Client: The binder is to cover a mostly helical patch on an Rrf2 family protein, a putative transcriptional regulator from Eggerthellaceae.

Target: MELTRRCDYACRILRSAYRHRDRFVSVAEISEEEEIPYAFARTIQHDLVQAGYVRTVRGAHGGLQLAIDLSQVTVLDVLHALQGEVTVSACAADPQSCSKSEGCRFNQLWQVADKMLNTLFDSVTLSDMFESTSSNIPASTIEAADEAVRTSLDELLDGRAPTSCAVTCN

Starting binder: GPLELEMAMTKEEMEEWLEFFFSKFSKKDKKRFRELIENGKYKEAAELADKYYPGLFYDLSDEEFEEFIRANIKNWIKALQ

Backbone model:
């Protein structure tokens, strides 16, 4: 999996809007401050408006402003809105490697890896990432991610292992 | 200015931006956009783009938009295939 430039720039736009949340900030100012090409900033602004993250006002005092509380928006939410599903299997996929005969175990492993990535990104809010004062992804966020990973691994490896899954999967 | 920021894109940034830019276009409009730029009808191409991104290039004069297209014409044509 690779973070797209569009997602990176979208996060930078939201960061600038968060930093300047007491006013509308122009796309030109964001483009300069965050080092985003203006064309990218303009087109991504359109997507962020459609996703409900920002609102815009035209005119000399216009620009964009946050339309949502970023303490309620996770990194995963932004990735879904701008890039789509977060999956390792797209990065590893080789049509010739046909995993259908082996697929129960490898496919399950890839699903666990996907779950791990999605759980991690869903555990971190944009406001957490943008606060400059903290060394501080909260420990409770990390603990929640660890628990979800352990639960997924337990289900893959132990909690369902012997009943019928491995041998009778068609 | 805005044009200088636009022209500062690396080749890789330009290719990625063009893929994103045209991702919203219908196949019909991509074909028409290609025909317009191949025939040097840059003002009409900008008007077609306004359908998907209203006002995106209004900071540029017609001449500046033409230069933006011409300077990267191979990338534009590749993105429109």
């Amino acid at each position: 999996m690779e973070l797209t430039r569009r997602c990176d720039y979208a996060c930078r736009i939201l960061r600038s809007a968060y930093r300047h949340r007491d006013r509308f900030v122009s796309v030109a100012e964001i483009s300069e401050e965050e080092e985003i090409p203006y064309a990218f900033a303009r087109t991504i602004q359109h997507d962020l408006v459609q996703a409900g993250y920002v609102r815009t006002v035209r005119g000399a005092h216009g620009g964009l402003q946050l339309a949502i509380d970023l303490s309620q928006v996770t990194v995963l939410d932004v990735l879904h809105a701008l890039q789509g599903e977060v999956t390792v299997s797209a990065c590893a996929a080789d049509p010739q490697s046909c995993s259908k005969s082996e697929g129960c175990r490898f496919n399950q492993l890839w699903q666990v890896a996907d779950k791990m990535l999605n759980t991690l990104f869903d555990s971190v809010t944009l406001s957490d990432m943008f606060e400059s004062t903290s060394s501080n992804i909260p420990a409770s966020t990390i603990e929640a991610a660890d628990e979800a990973v352990r639960t997924s691994l337990d289900e893959l490896l132990d909690g369902r292992a012997p009943t019928s899954c491995a041998v009778t999967c068609n | 200015g805005p044009l200088e920021l636009e022209m500062a894109m690396t080749k890789e940034e330009m290719e990625e931006w063009l893929e994103f830019f045209f991702s919203k276009f219908s196949k019909k409009d991509k074909k028409r956009f290609r025909e317009l730029i191949e025939n040097g009808k840059y003002k009409e191409a900008a008007e077609l783009a306004d359908k998907y991104y209203p006002g995106l290039f209004y900071d540029l004069s017609d001449e500046e938009f033409e230069e933006f297209i011409r300077a990267n014409i191979k990338n534009w044509i590749k993105a429109l295939q």

Consultant: Every structure and binding change here is a computational prediction, not a measurement.

Client: What happens with binder tryptophan 17 to methionine and phenylalanine 20 to serine?

Consultant: The starting binder cannot be placed reliably on the target, so its contacts are unknown. Predicted binding is weaker. Both replacements remove aromatic rings from the second helix, which may cost packing surface.

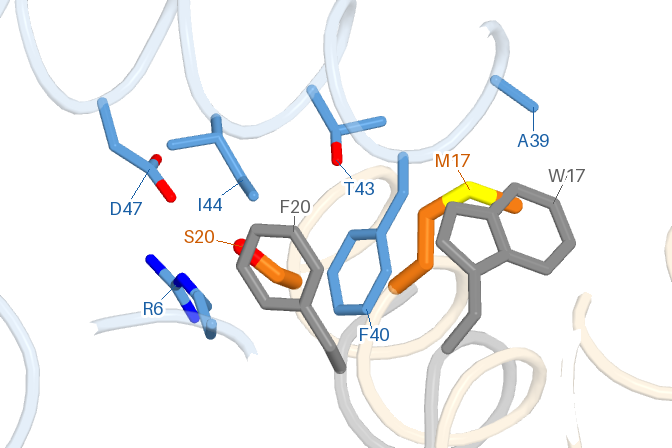
Tryptophan 17 to methionine and phenylalanine 20 to serine, with old side chains gray, new ones orange, and target residues, including Phe40 and Thr43, blue. Only one of the repeated predictions is pictured each time, with dashes for its possible hydrogen bonds; the description keeps to bonds found in a majority of the models.

Client: And phenylalanine 20 to asparagine with tyrosine 53 to glutamate?

Consultant: This variant comes out behind the start in the prediction. It has no reliable placement to explain why.

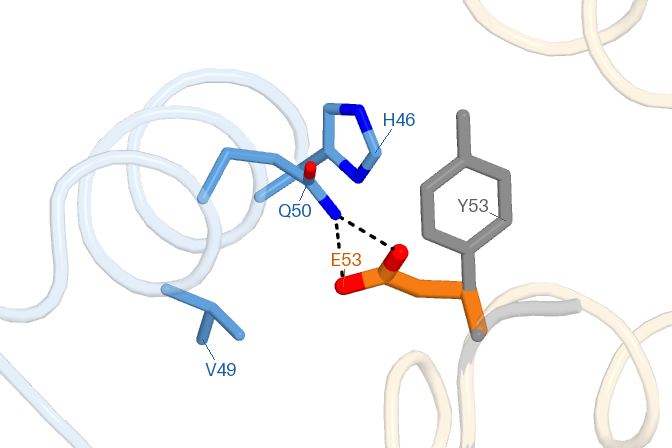
Tyrosine 53 to glutamate, near target His46 and Gln50.

Client: Phenylalanine 20 to arginine, plus aspartate 59 to glutamate?

Consultant: Predicted binding is about the same, with contacts still uncertain. The start remains the working design.

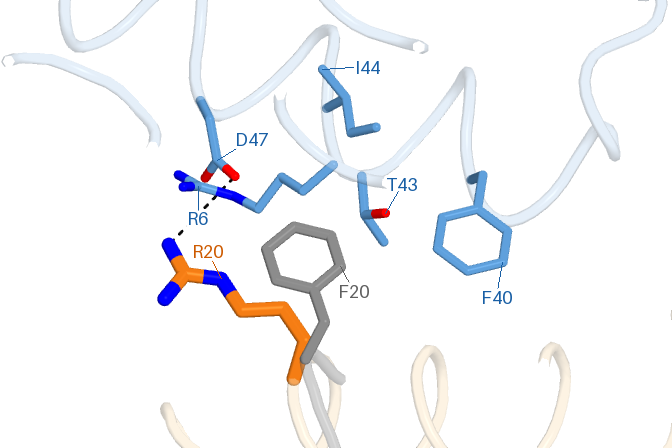
Phenylalanine 20 to arginine, near target Phe40 and Asp47.

Client: What about glutamate 13 to arginine, lysine 24 to glutamate and leucine 56 to methionine?

Consultant: It is less likely to bind, by the model. Two charges reverse, but no dependable structure links them to the loss.

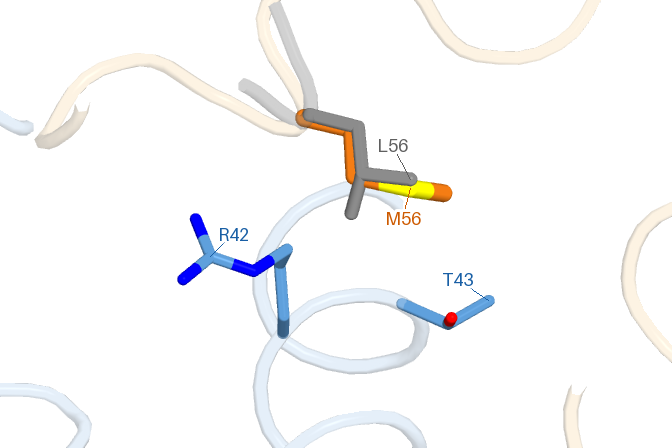
Leucine 56 to methionine, beside target Arg42 and Thr43.

Client: Glutamate 13 to phenylalanine with tyrosine 58 to aspartate?

Consultant: The pair is expected to reduce affinity, again without contacts to interpret.

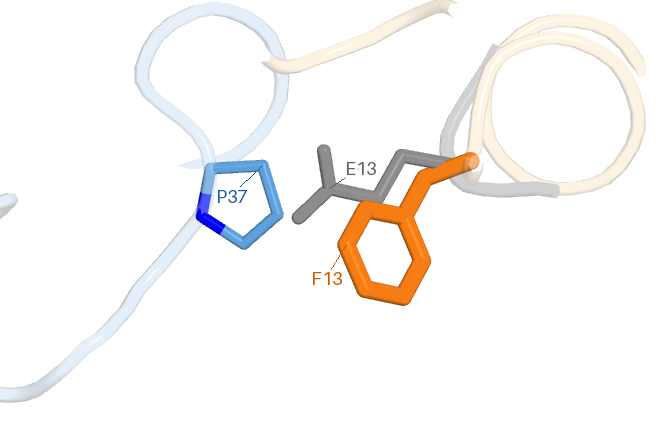
Glutamate 13 to phenylalanine, near target Pro37.

Client: And methionine 9 to phenylalanine with tyrosine 58 to aspartate?

Consultant: Neither original loop residue has known contacts. The variant comes out ahead in the prediction and becomes the working design. The binder now settles into place, with its Phe9 against target Pro37, Ala39 and Phe40, while its Asp58 has no lasting partner. A ring plausibly suits that nonpolar patch, though neither replacement appears alone.

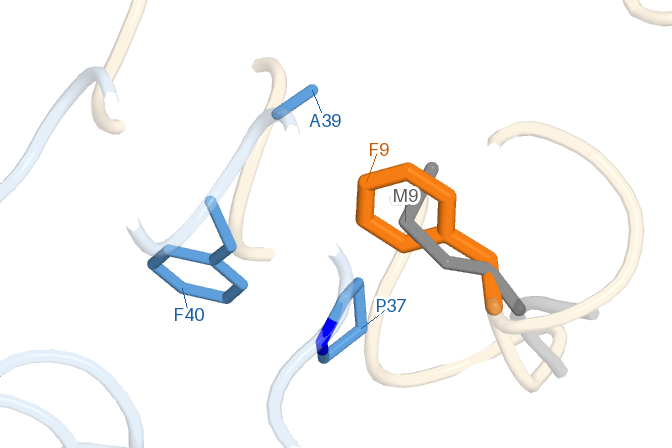
Methionine 9 to phenylalanine, by target Pro37, Ala39 and Phe40.

Client: Glutamate 4 to tyrosine and tryptophan 76 to phenylalanine?

Consultant: These sit in the first and fifth helices, without steady target contact. Predicted binding is stronger, and both carry forward. Neither new residue engages the target, and binder Glu16 loses a hydrogen bond to the backbone of target Arg5, so the contacts leave the gain unexplained.

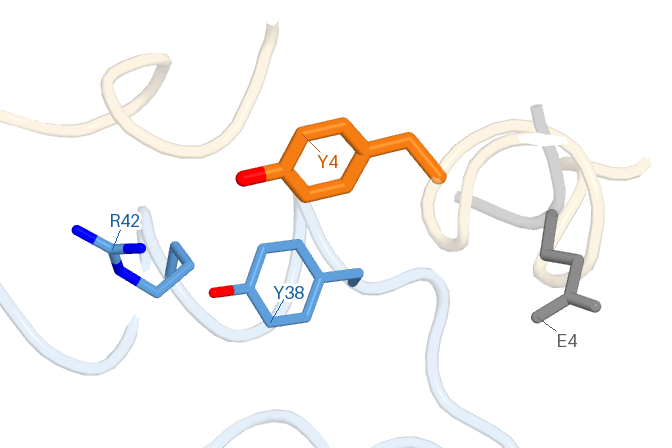
Glutamate 4 to tyrosine, with target Tyr38 and Arg42.

Client: What does glutamate 16 to tyrosine do?

Consultant: Binder Glu16 lies against target Arg5 and Phe40, forming a salt bridge with the arginine. The variant is expected to be a far weaker binder. Its placement becomes uncertain, probably because a bulky, neutral ring cannot replace that charge pairing.

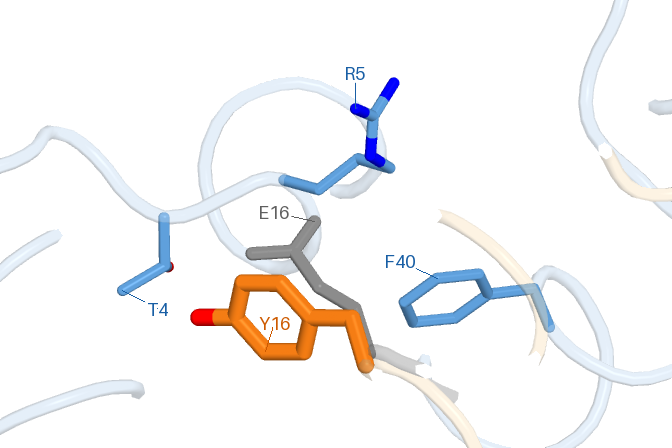
Glutamate 16 to tyrosine, beside target Arg5 and Phe40.

Client: And phenylalanine 20 to tyrosine?

Consultant: Binder Phe20 nestles among target Arg6, Phe40, Thr43, Ile44 and Asp47. The replacement is expected to enhance affinity and is kept. Tyrosine retains that packing and adds a hydrogen bond to Asp47. Its hydroxyl likely explains the gain, even though binder Trp17 loses a bond to the backbone of target Ala39.

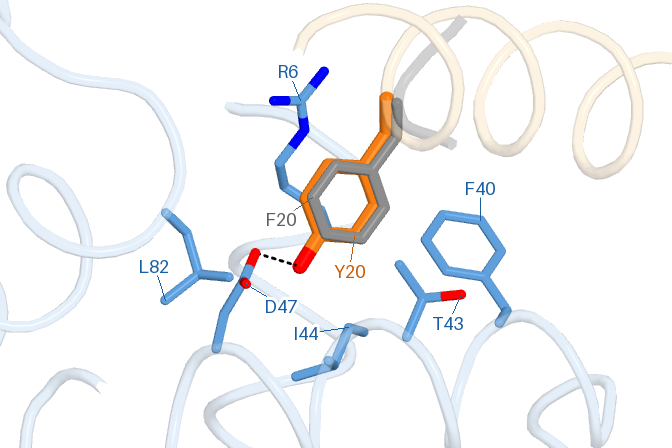
Phenylalanine 20 to tyrosine, among target Phe40, Ile44 and Asp47.

Client: Glutamate 12 to glutamine with lysine 24 to leucine?

Consultant: Binder Glu12 only grazes target Arg5, while binder Lys24, in a loop, forms a salt bridge with target Asp47. Predicted binding is much weaker. The glutamine keeps the faint contact, but the leucine has no stable partner. The lost bridge is the likelier cause, and regaining the bond to target Ala39 does not compensate.

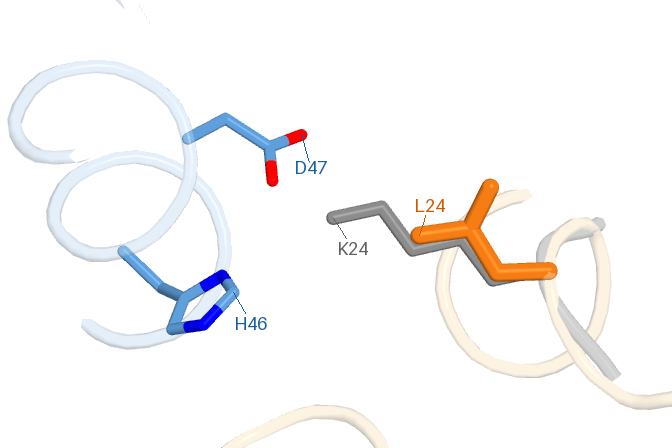
Lysine 24 to leucine, near target His46 and Asp47.

Client: How about phenylalanine 9 to leucine, tryptophan 17 to tyrosine and serine 61 to aspartate?

Consultant: Binder Phe9 and Trp17 both cover target Ala39 and Phe40, and the tryptophan hydrogen-bonds to target Thr43. The serine has no steady contact. This variant falls far behind in the prediction. The tyrosine keeps the Thr43 bond, but the leucine reaches only target Pro37, and binder Glu13 lets go of target Tyr9 and Pro37. Those losses may outweigh new links elsewhere to target Arg42 and Arg58.

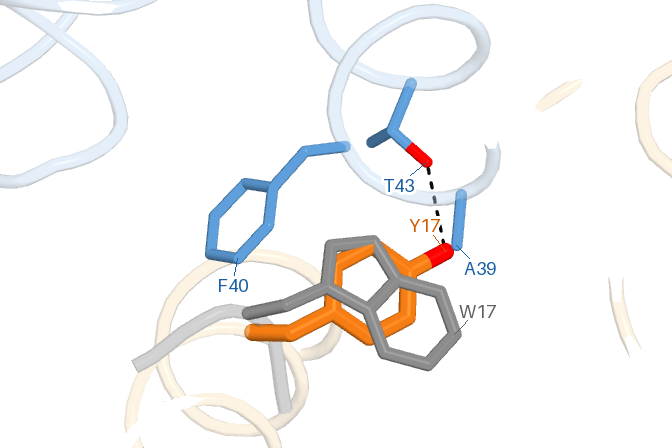
Tryptophan 17 to tyrosine, by target Ala39, Phe40 and Thr43.

Client: Glutamate 13 to aspartate and tryptophan 17 to leucine?

Consultant: Binder Glu13, a helical turn from that tryptophan, touches target Arg5, Tyr9 and Pro37, hydrogen-bonding to the tyrosine. By the model, the variant is much less likely to bind. It has no clear placement, perhaps because both side chains shorten and leucine's cannot hydrogen-bond.

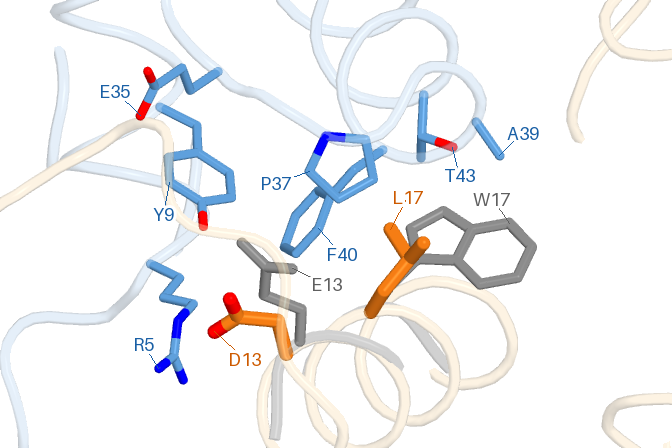
Glutamate 13 to aspartate and tryptophan 17 to leucine, near target Tyr9, Pro37 and Thr43.

Client: Glutamate 13 to lysine with tyrosine 20 to isoleucine?

Consultant: The old residues bond to target Tyr9 and Asp47, respectively. Expected affinity drops sharply, and the placement is unreliable. Lysine may repel target Arg5, while isoleucine offers neither ring nor hydroxyl.

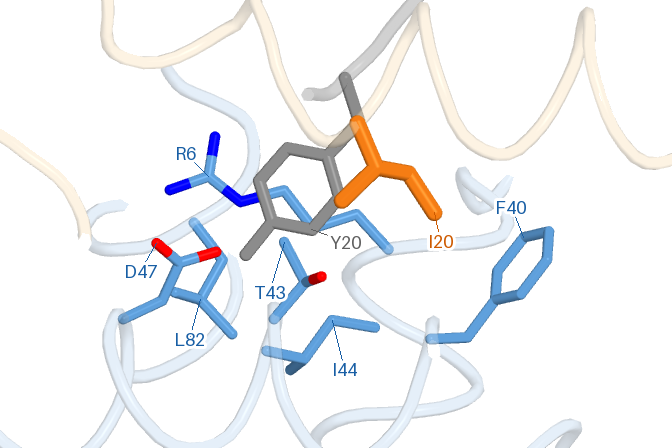
Tyrosine 20 to isoleucine, among target Phe40, Ile44 and Asp47.

Client: And tyrosine 20 to lysine with aspartate 59 to glutamate?

Consultant: The tyrosine occupies the site by target Asp47, while binder Asp59 hydrogen-bonds to target Tyr38 and pairs with target Arg42. Predicted binding is far weaker, with no settled placement. Lost ring packing or an overlong acid could be responsible.

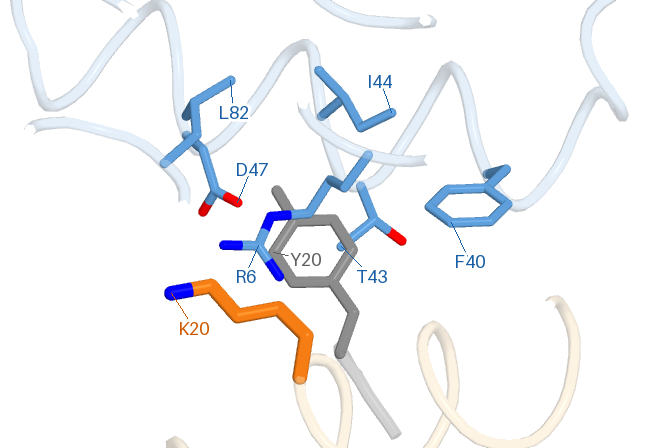
Tyrosine 20 to lysine, near target Arg6, Phe40 and Asp47.

Client: What about glutamate 6 to tyrosine, phenylalanine 9 to methionine and phenylalanine 76 to tryptophan?

Consultant: Of these, only binder Phe9 holds the target, at Pro37, Ala39 and Phe40. The variant is expected to be a stronger binder and becomes the working design. The binder shifts: its Tyr6 rests on target Tyr38 and Ala39 and hydrogen-bonds to target Arg42, while its Met9 keeps Pro37 and Ala39. Binder Trp17 regains its Ala39 bond, though binder Glu13 loses target Arg5 and Tyr9. The new tyrosine plausibly helps by extending the interface, but its effect is not isolated.

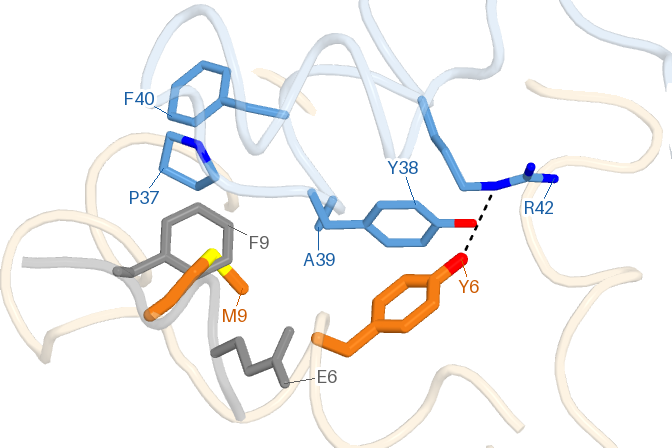
Phenylalanine 9 to methionine and glutamate 6 to tyrosine, by target Pro37, Tyr38 and Arg42.

Client: Methionine 9 to isoleucine and tryptophan 17 to isoleucine?

Consultant: Together the old residues cover target Pro37, Ala39 and Phe40, with the tryptophan bonding to target Ala39 and Thr43. The variant comes out far behind in the prediction and cannot be placed confidently. Short, branched side chains probably cannot supply the same reach or bonding.

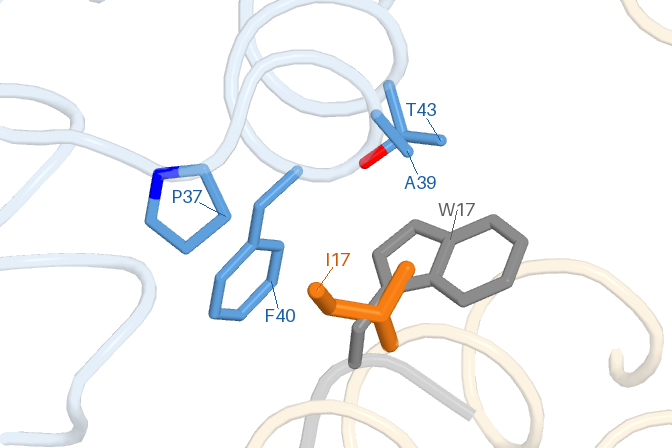
Tryptophan 17 to isoleucine, near target Ala39, Phe40 and Thr43.

Client: Tyrosine 20 to threonine with glycine 55 to serine?

Consultant: The tyrosine contacts target Arg6, Phe40, Thr43, Ile44 and Asp47, and the glycine's backbone bonds to target Arg42. Predicted binding is weaker. Serine keeps that bond and adds one to target Arg58, but threonine merely brushes Arg6, and binder Tyr6 loses its Arg42 bond. The missing ring seems the main cost.

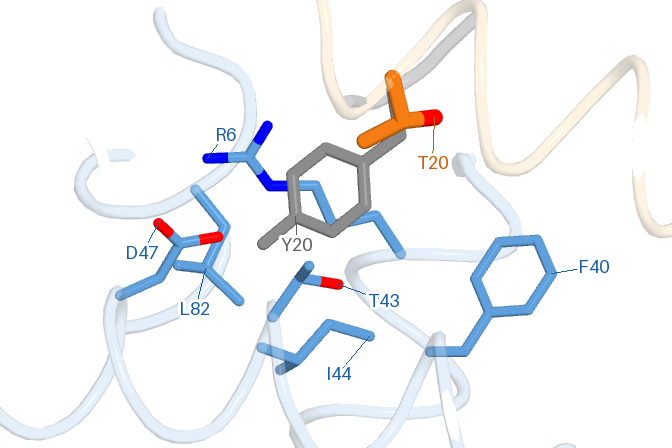
Tyrosine 20 to threonine, near target Arg6, Phe40 and Asp47.

Client: Phenylalanine 57 to leucine and aspartate 58 to leucine?

Consultant: Both loop residues skim target Arg42, and the aspartate also grazes target Arg58. Expected affinity is essentially unchanged, so the working design stays. Neither leucine holds the target, and gains and losses elsewhere may cancel.

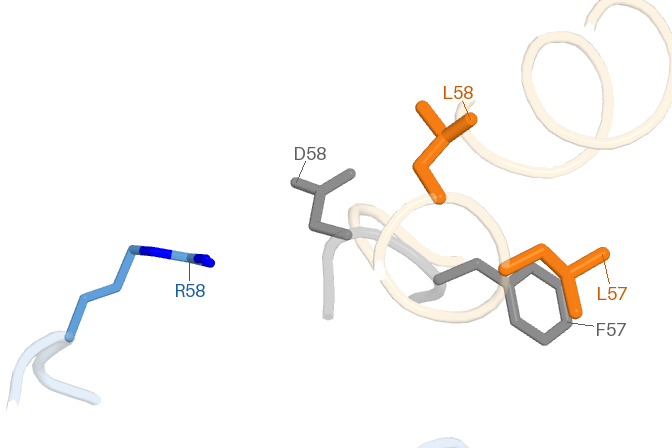
Phenylalanine 57 to leucine and aspartate 58 to leucine, with target Arg58.

Client: Which design is best overall?

Consultant: It differs from the start by Tyr4, Tyr6, Tyr20 and Asp58, with positions 9 and 76 back to their original residues. Its predicted binding is far stronger than the start's, and its interface is confidently modelled.

Final binder: GPLYLYMAMTKEEMEEWLEYFFSKFSKKDKKRFRELIENGKYKEAAELADKYYPGLFDDLSDEEFEEFIRANIKNWIKALQ

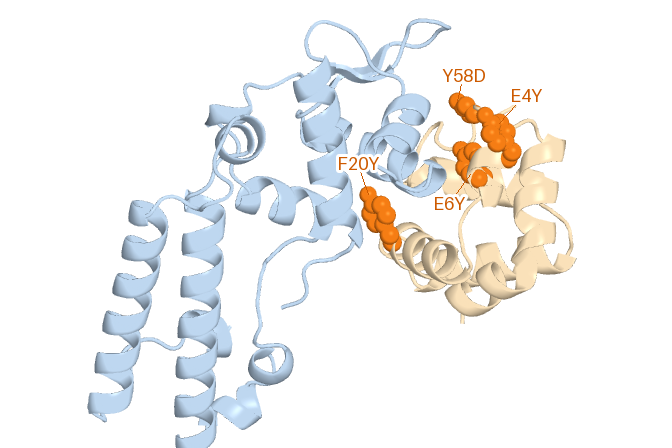
The final complex, target pale blue and binder pale orange, with side chains that differ from the start as orange spheres.

Client: So what does this target want from a binder?

Consultant: The predictions favor aromatic side chains that both pack and hydrogen-bond: binder Tyr20 by target Phe40 and Asp47, binder Trp17 over target Ala39 and Thr43, and binder Tyr6 at target Tyr38 and Arg42. Methionine or phenylalanine at binder position 9 covers target Pro37.

Around that core they favor opposite charges, with binder Glu16, Lys24 and Asp59 meeting target Arg5, Asp47 and Arg42, respectively. They argue against shrinking the rings at 17 and 20 or removing those salt bridges. The evidence is clearest for binder Glu16 and Tyr20, since the other positions change only in combination.